Client: The target is a lambda phage protein of known function, from Shewanella.

Target sequence: MPSKEIKTIGTDEYVSVNQLYNIPVGTAFNIQVQFMYGVRAHFGASKPPVETVAYRIIPALLTELYYVEQGSEELFLLGHAAPAHIQVEV

Starting binder: QSAEEKLRRFFTAQGASPEEQDRFFAFIALPDGADVDGMPPADAREIKRALKRMARKILRALQ

Predicted starting complex, target first:
């Protein structure tokens, strides 16, 4: 299971996972969110404002990967109440 | 060895700091509806539920 470098997602602005890891939009990949608490996740055409309510939660689960399926929109993440560490597997 | 001790050993092996481990146990011990700054209560409940489920899975695997 080769993984890309661990990155930290802060709480100040959404960050594109696709841009951060140079993953083309629409490419399938797995993401692991590490250590407390998790991230807010927004799939969309552009970076949302920090106050958006249009998000789902990916909890910091060390025992699972979150699958981003082929054909997904660009994935933007924000640390949920605290910075989070992420890692991807393409 | 207690459930907490088993979980702390697992978290340490995964690279979690003592501070991150303390935050985990403090968070899952919060009453439902307790305030977590910067986190809507519904989100806190969802994350707590997921983390408790993960902890149970880890403990089963370690038995």
């Amino acid at each position: 299971m080769p993984s890309k470098e661990i990155k930290t997602i802060g709480t100040d602005e959404y960050v594109s996972v696709n841009q951060l890891y140079n993953i083309p939009v629409g490419t399938a990949f797995n993401i692991q969110v590490q250590f407390m608490y998790g991230v807010r996740a927004h799939f969309g055409a552009s970076k949302p404002p920090v106050e958006t309510v249009a998000y789902r939660i990916i909890p910091a689960l060390l025992t699972e990967l979150y699958y981003v399926e082929q054909g997904s929109e660009e994935l933007f993440l924000l640390g949920h109440a605290a910075p989070a560490h992420i890692q991807v597997e393409v | 060895q207690s459930a907490e001790e088993k979980l702390r050993r697992f978290f340490t092996a995964q690279g979690a700091s003592p501070e991150e481990q303390d935050r985990f146990f403090a968070f899952i011990a919060l009453p439902d509806g307790a305030d977590v700054d910067g986190m809507p209560p519904a989100d806190a409940r969802e994350i707590k539920r997921a983390l408790k489920r993960m902890a149970r899975k880890i403990l089963r695997a370690l038995q």

Consultant: All structures and binding outcomes here are computed predictions, not measurements.

Client: The first trial changes the binder by F11H/E46M. What happens?

Consultant: The calculation strongly disfavors it. Binder F11 packs against target L62, whereas histidine meets target F35 instead; position 46 touches target I57 either way. Binder F24 and F27 also lose target M36, suggesting disturbed hydrophobic packing.

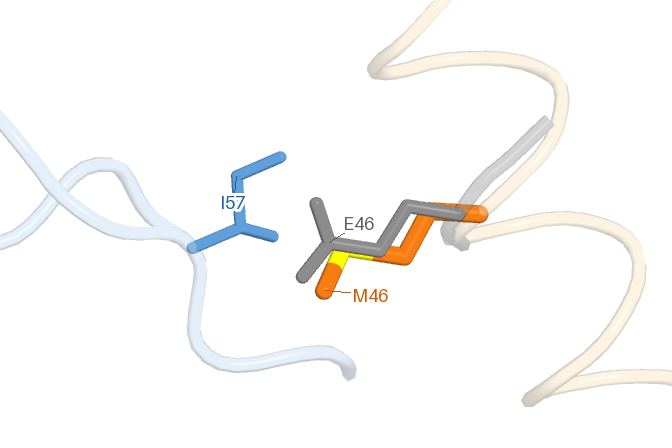
E46M beside target I57, with the old side chain gray, the new one orange and target residues blue. Dashes in these pictures mark polar contacts in a single prediction; the description keeps to bonds found in a majority of the models.

Client: What about F11Y/V36L/I58F?

Consultant: It is predicted to bind more weakly. The tyrosine keeps target L62 and adds F35, and the leucine settles against target Y37. However, binder positions 54 and 58 both lose target T63, which may outweigh those gains.

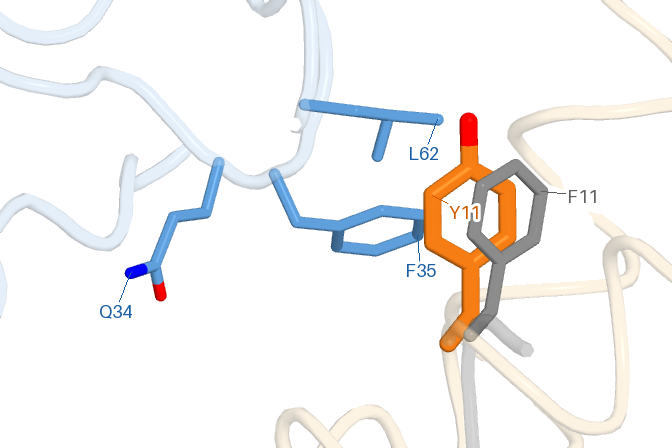
F11Y near target Q34, F35 and L62, with the old binder laid onto the new pose.

Client: And I28T/M54D?

Consultant: This is predicted to be beneficial and becomes the baseline. In binder helix 3, methionine only packs against target loop residues L61, L62 and T63. Aspartate hydrogen-bonds to the backbone of L62 and T63, and to the T63 side chain. A short carboxylate suits exposed backbone amides and hydroxyls, so it probably explains the gain. Binder position 28 has no lasting contact either way, though its effect is not separated out.

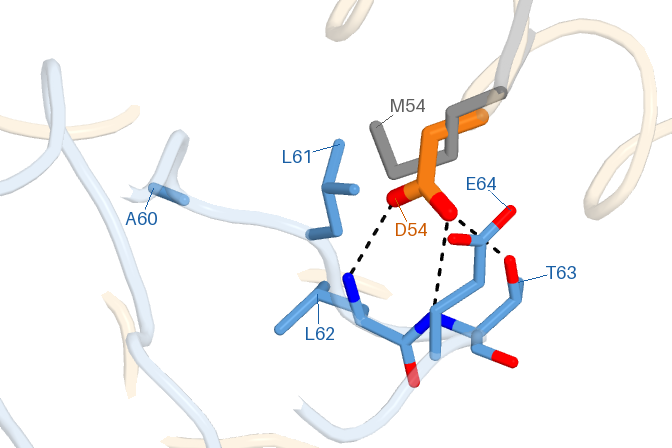
M54D beside target L61, L62 and T63.

Client: From that baseline, how does G38M/D43H fare?

Consultant: It is strongly disfavored, with no reliable binding pose. In the baseline, the backbone of binder G38 hydrogen-bonds to target R40, and binder D43 to target Y55 and H80. The binder's loop may need glycine's flexibility, and histidine may not reproduce aspartate's bonds.

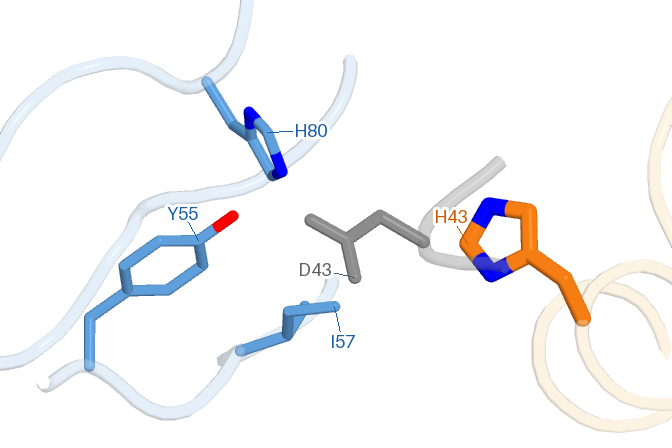
D43H laid onto the earlier pose, near target Y55, I57 and H80.

Client: What does K52R/D54R do?

Consultant: Predicted binding is much weaker. Binder position 52 stays out of the interface. R54 bonds to target T63 and the L61 backbone but loses aspartate's backbone bonds, plausibly because arginine's side chain cannot accept hydrogen bonds from amides.

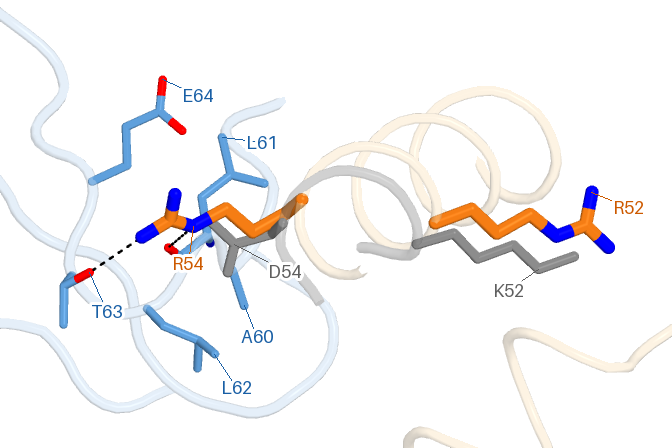
D54R/K52R with target L61, L62 and T63.

Client: Next is F27L/E46W/K57H.

Consultant: That is predicted to be highly deleterious, and the binder's placement becomes uncertain. The original residues pack against target M36 and Y37, I57, and T63 respectively, so the damage could arise at any of these patches.

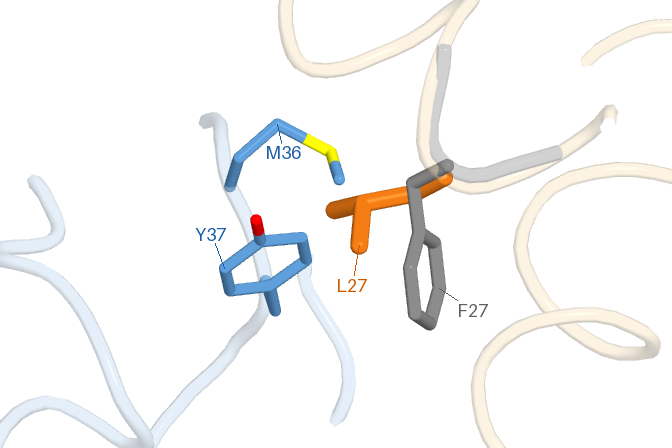
F27L laid onto the earlier pose, near target M36 and Y37.

Client: How about P40Y/R53Y?

Consultant: The calculation disfavors it heavily. Binder P40 only grazes the target, while Y40 packs against target Y55; position 53 makes no stable contact either way. Binder D43 loses its hydrogen bond to target H80, so replacing the rigid proline may unsettle the neighboring polar contacts.

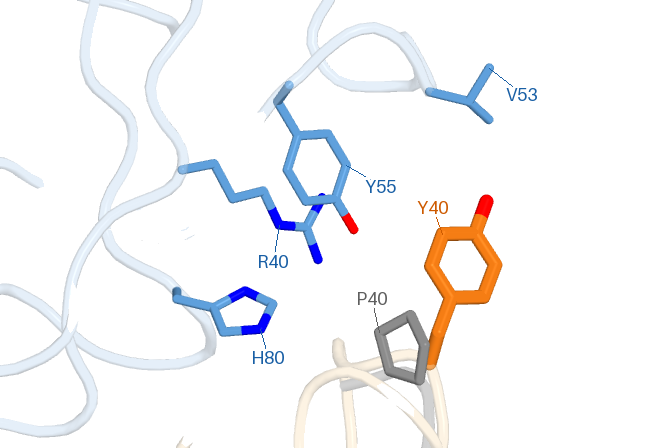
P40Y near target R40, Y55 and H80.

Client: And D43F/I47M/D54Y?

Consultant: It is predicted to bind far more weakly, without a dependable pose. Aromatic rings replace both hydrogen-bonding aspartates, a likely cost. Binder I47, which packs against target Y37, I57 and H80, changes too, so the blame cannot be divided.

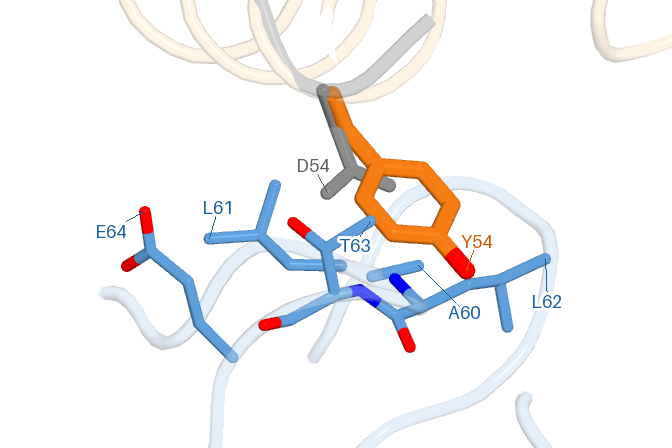
D54Y laid onto the earlier pose, near target L61, L62 and T63.

Client: What comes of F24W/D43W/L51Y?

Consultant: It is strongly disfavored, and no clear arrangement emerges. Binder F24 and L51 both rest against target M36 in the baseline. Larger rings may crowd that area, while tryptophan removes the carboxylate that bonds to target Y55 and H80.

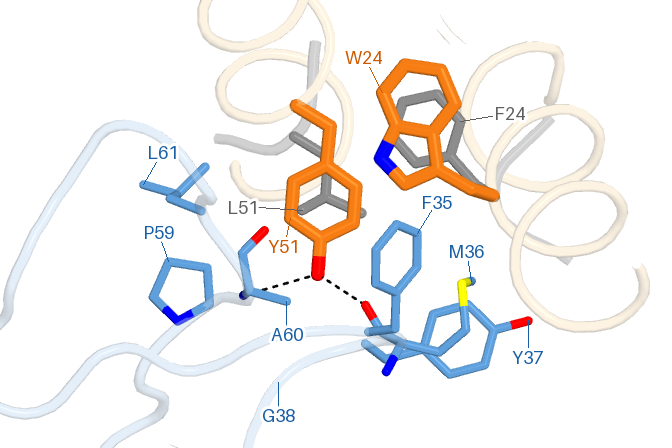
L51Y/F24W near target F35, M36, Y37 and A60.

Client: What about T28I/L51K/D54M?

Consultant: The predicted effect is severely deleterious, with no trustworthy pose. This is the starting binder plus L51K. Beyond giving up the aspartate's bonds, it probably suffers from placing a charge where leucine meets the nonpolar target residues M36 and A60.

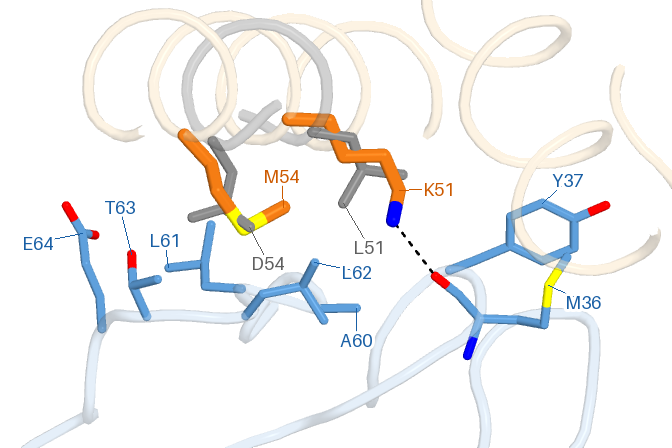
D54M/L51K near target M36, A60, L62 and T63.

Client: How does P40H/E46V/D54F compare?

Consultant: Much weaker binding is predicted, and the pose is unresolved. Phenylalanine cannot make aspartate's bonds to target L62 and T63. Losing the binder's loop proline, or putting helix-averse valine beside target I57, may also contribute.

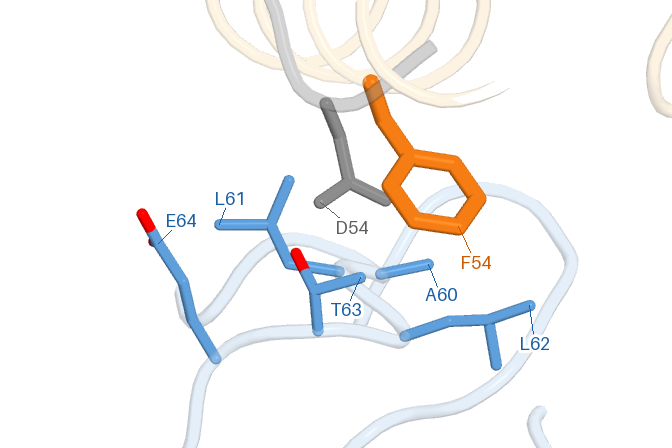
D54F beside target L61, L62 and T63.

Client: And A16W/P40T/D54L?

Consultant: The calculation strongly disfavors this too and cannot place it reliably. Leucine resembles aspartate in shape but offers the target loop no side-chain hydrogen bonds. Tryptophan may also be too large where binder A16 meets target F35.

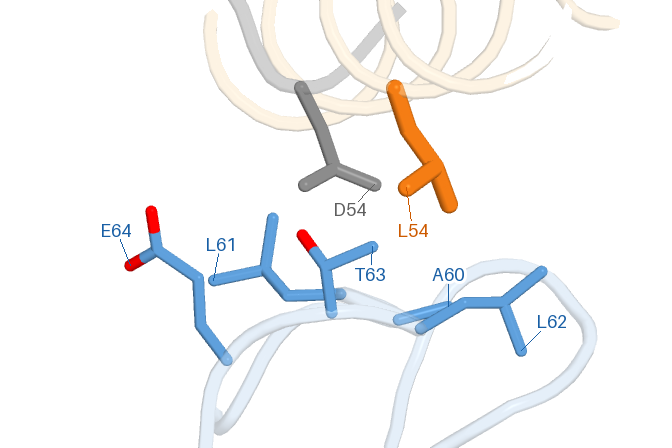
D54L beside target L61, L62 and T63.

Client: What happens with E20D/D54Q?

Consultant: It is predicted to be very deleterious, leaving the pose in doubt. Binder E20 packs against target F35 and bonds to H85, which a shorter aspartate may not reach. Glutamine at 54 can hydrogen-bond, but is longer than aspartate and uncharged.

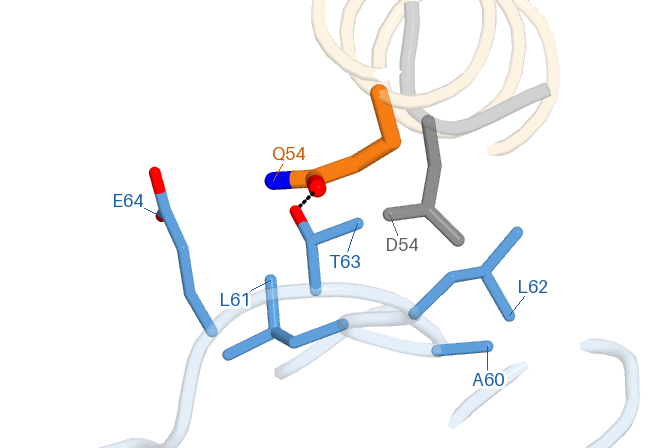
D54Q beside target L61, L62 and T63.

Client: Next, F10H/R23Y/F24K?

Consultant: This is heavily disfavored, with no settled placement. Binder F10 packs against target L62, and binder F24 against target M36, so polar replacements may weaken that packing. The tyrosine also alters a position touching target M36 and Y37.

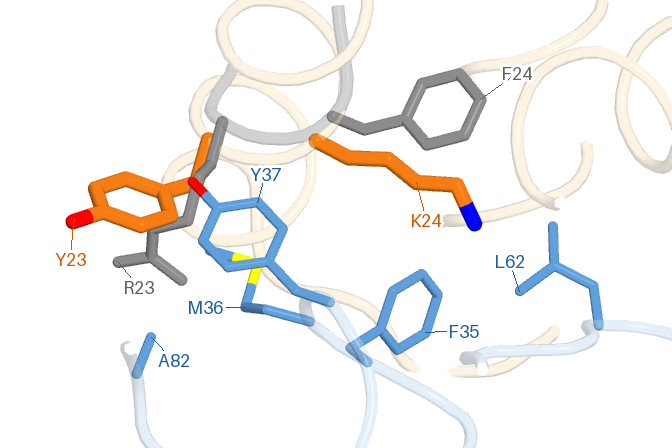
R23Y/F24K near target F35, M36 and Y37.

Client: What of F10L/I47Y?

Consultant: It is predicted to bind much more weakly, and its contacts cannot be read reliably. Tyrosine may not fit binder I47's place among target Y37, I57 and H80, while leucine may cover target L62 less well.

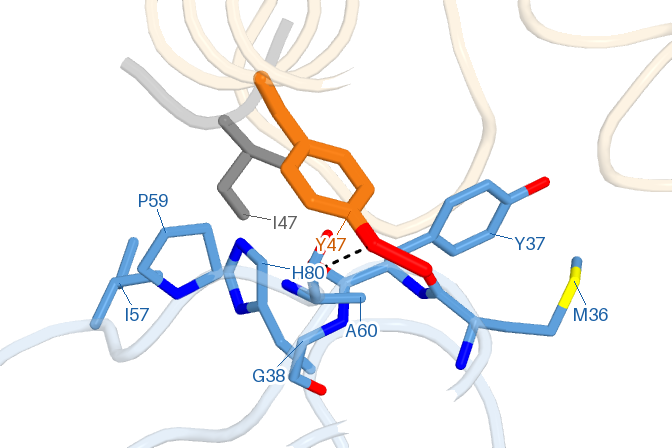
I47Y near target Y37, I57 and H80.

Client: And F11V/D54E?

Consultant: The calculation disfavors it by a wide margin. Valine keeps target L62 and adds F35. Glutamate still bonds to target T63, but loses the L62 backbone bond and brings its negative charge near target E64. The extra length plausibly causes misfit and repulsion, though valine may share the blame.

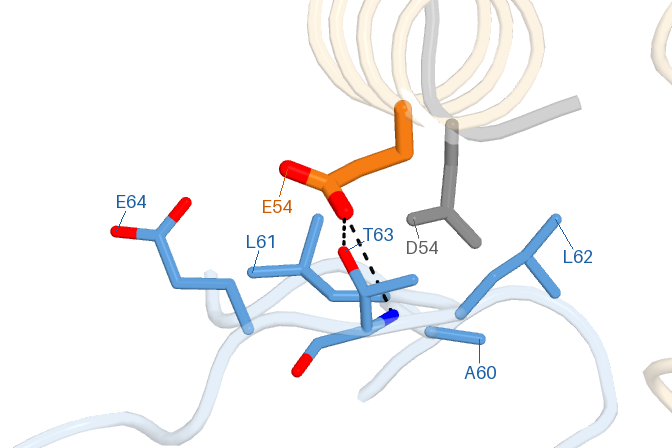
D54E beside target L62, T63 and E64.

Client: How does Q1E/F24R/L51M fare?

Consultant: It is predicted to bind more tightly and becomes the baseline. Where binder F24 packs against target M36, arginine lies against target F35 and hydrogen-bonds to the backbone of Q34 and A60. Its long, forked side chain suits backbone carbonyls, perhaps in a way the earlier lysine and tryptophan cannot.

Binder position 51 moves from target M36 and A60 to Y37, and position 1 remains without steady contact. The new bonds are a plausible cause, but no trial isolates them.

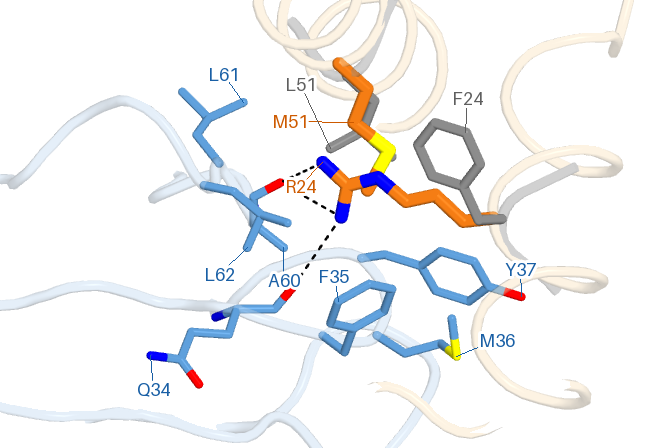
F24R/L51M near target Q34, F35, Y37 and A60.

Client: Which design is best overall?

Consultant: The one carrying Q1E/F24R/I28T/L51M/M54D. The calculation favors it greatly over the start and models its interface with confidence.

Final binder: ESAEEKLRRFFTAQGASPEEQDRRFAFTALPDGADVDGMPPADAREIKRAMKRDARKILRALQ

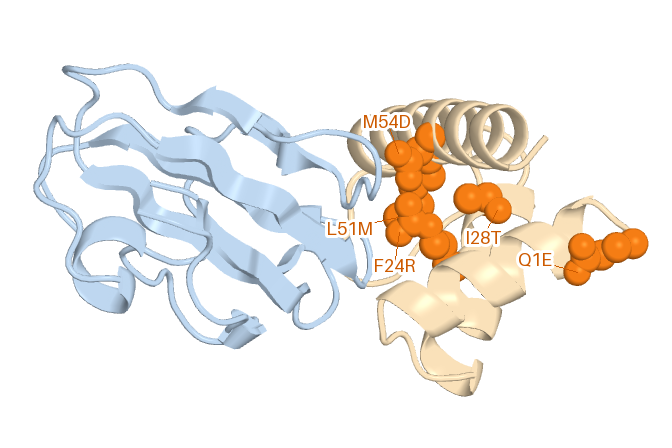
The final complex, with the target pale blue, the binder pale orange and side chains that differ from the start as orange spheres.

Client: So what does this target want from a binder?

Consultant: The predictions favor hydrophobic packing combined with well-placed hydrogen bonds. Binder F10, F11 and the small A16 cover the patch formed by target L62 and F35. Binder F27, M39, I47 and M51 gather around target Y37, and binder I47 also reaches target I57 and P59.

For polar contacts, they favor aspartate at binder position 54 for target L62 and T63, and arginine at 24 for the target backbone at Q34 and A60. The best design also retains binder D43 for target Y55 and H80, E20 for target H85, G38 for target R40, and K57 for a salt bridge with target E64.

They disfavor variants with longer or nonpolar replacements for binder D54, aromatic rings at 43, 47 or 51, lysine at 51, or substitutes for P40. Because these changes come in combinations, the preferences at individual positions remain inferences.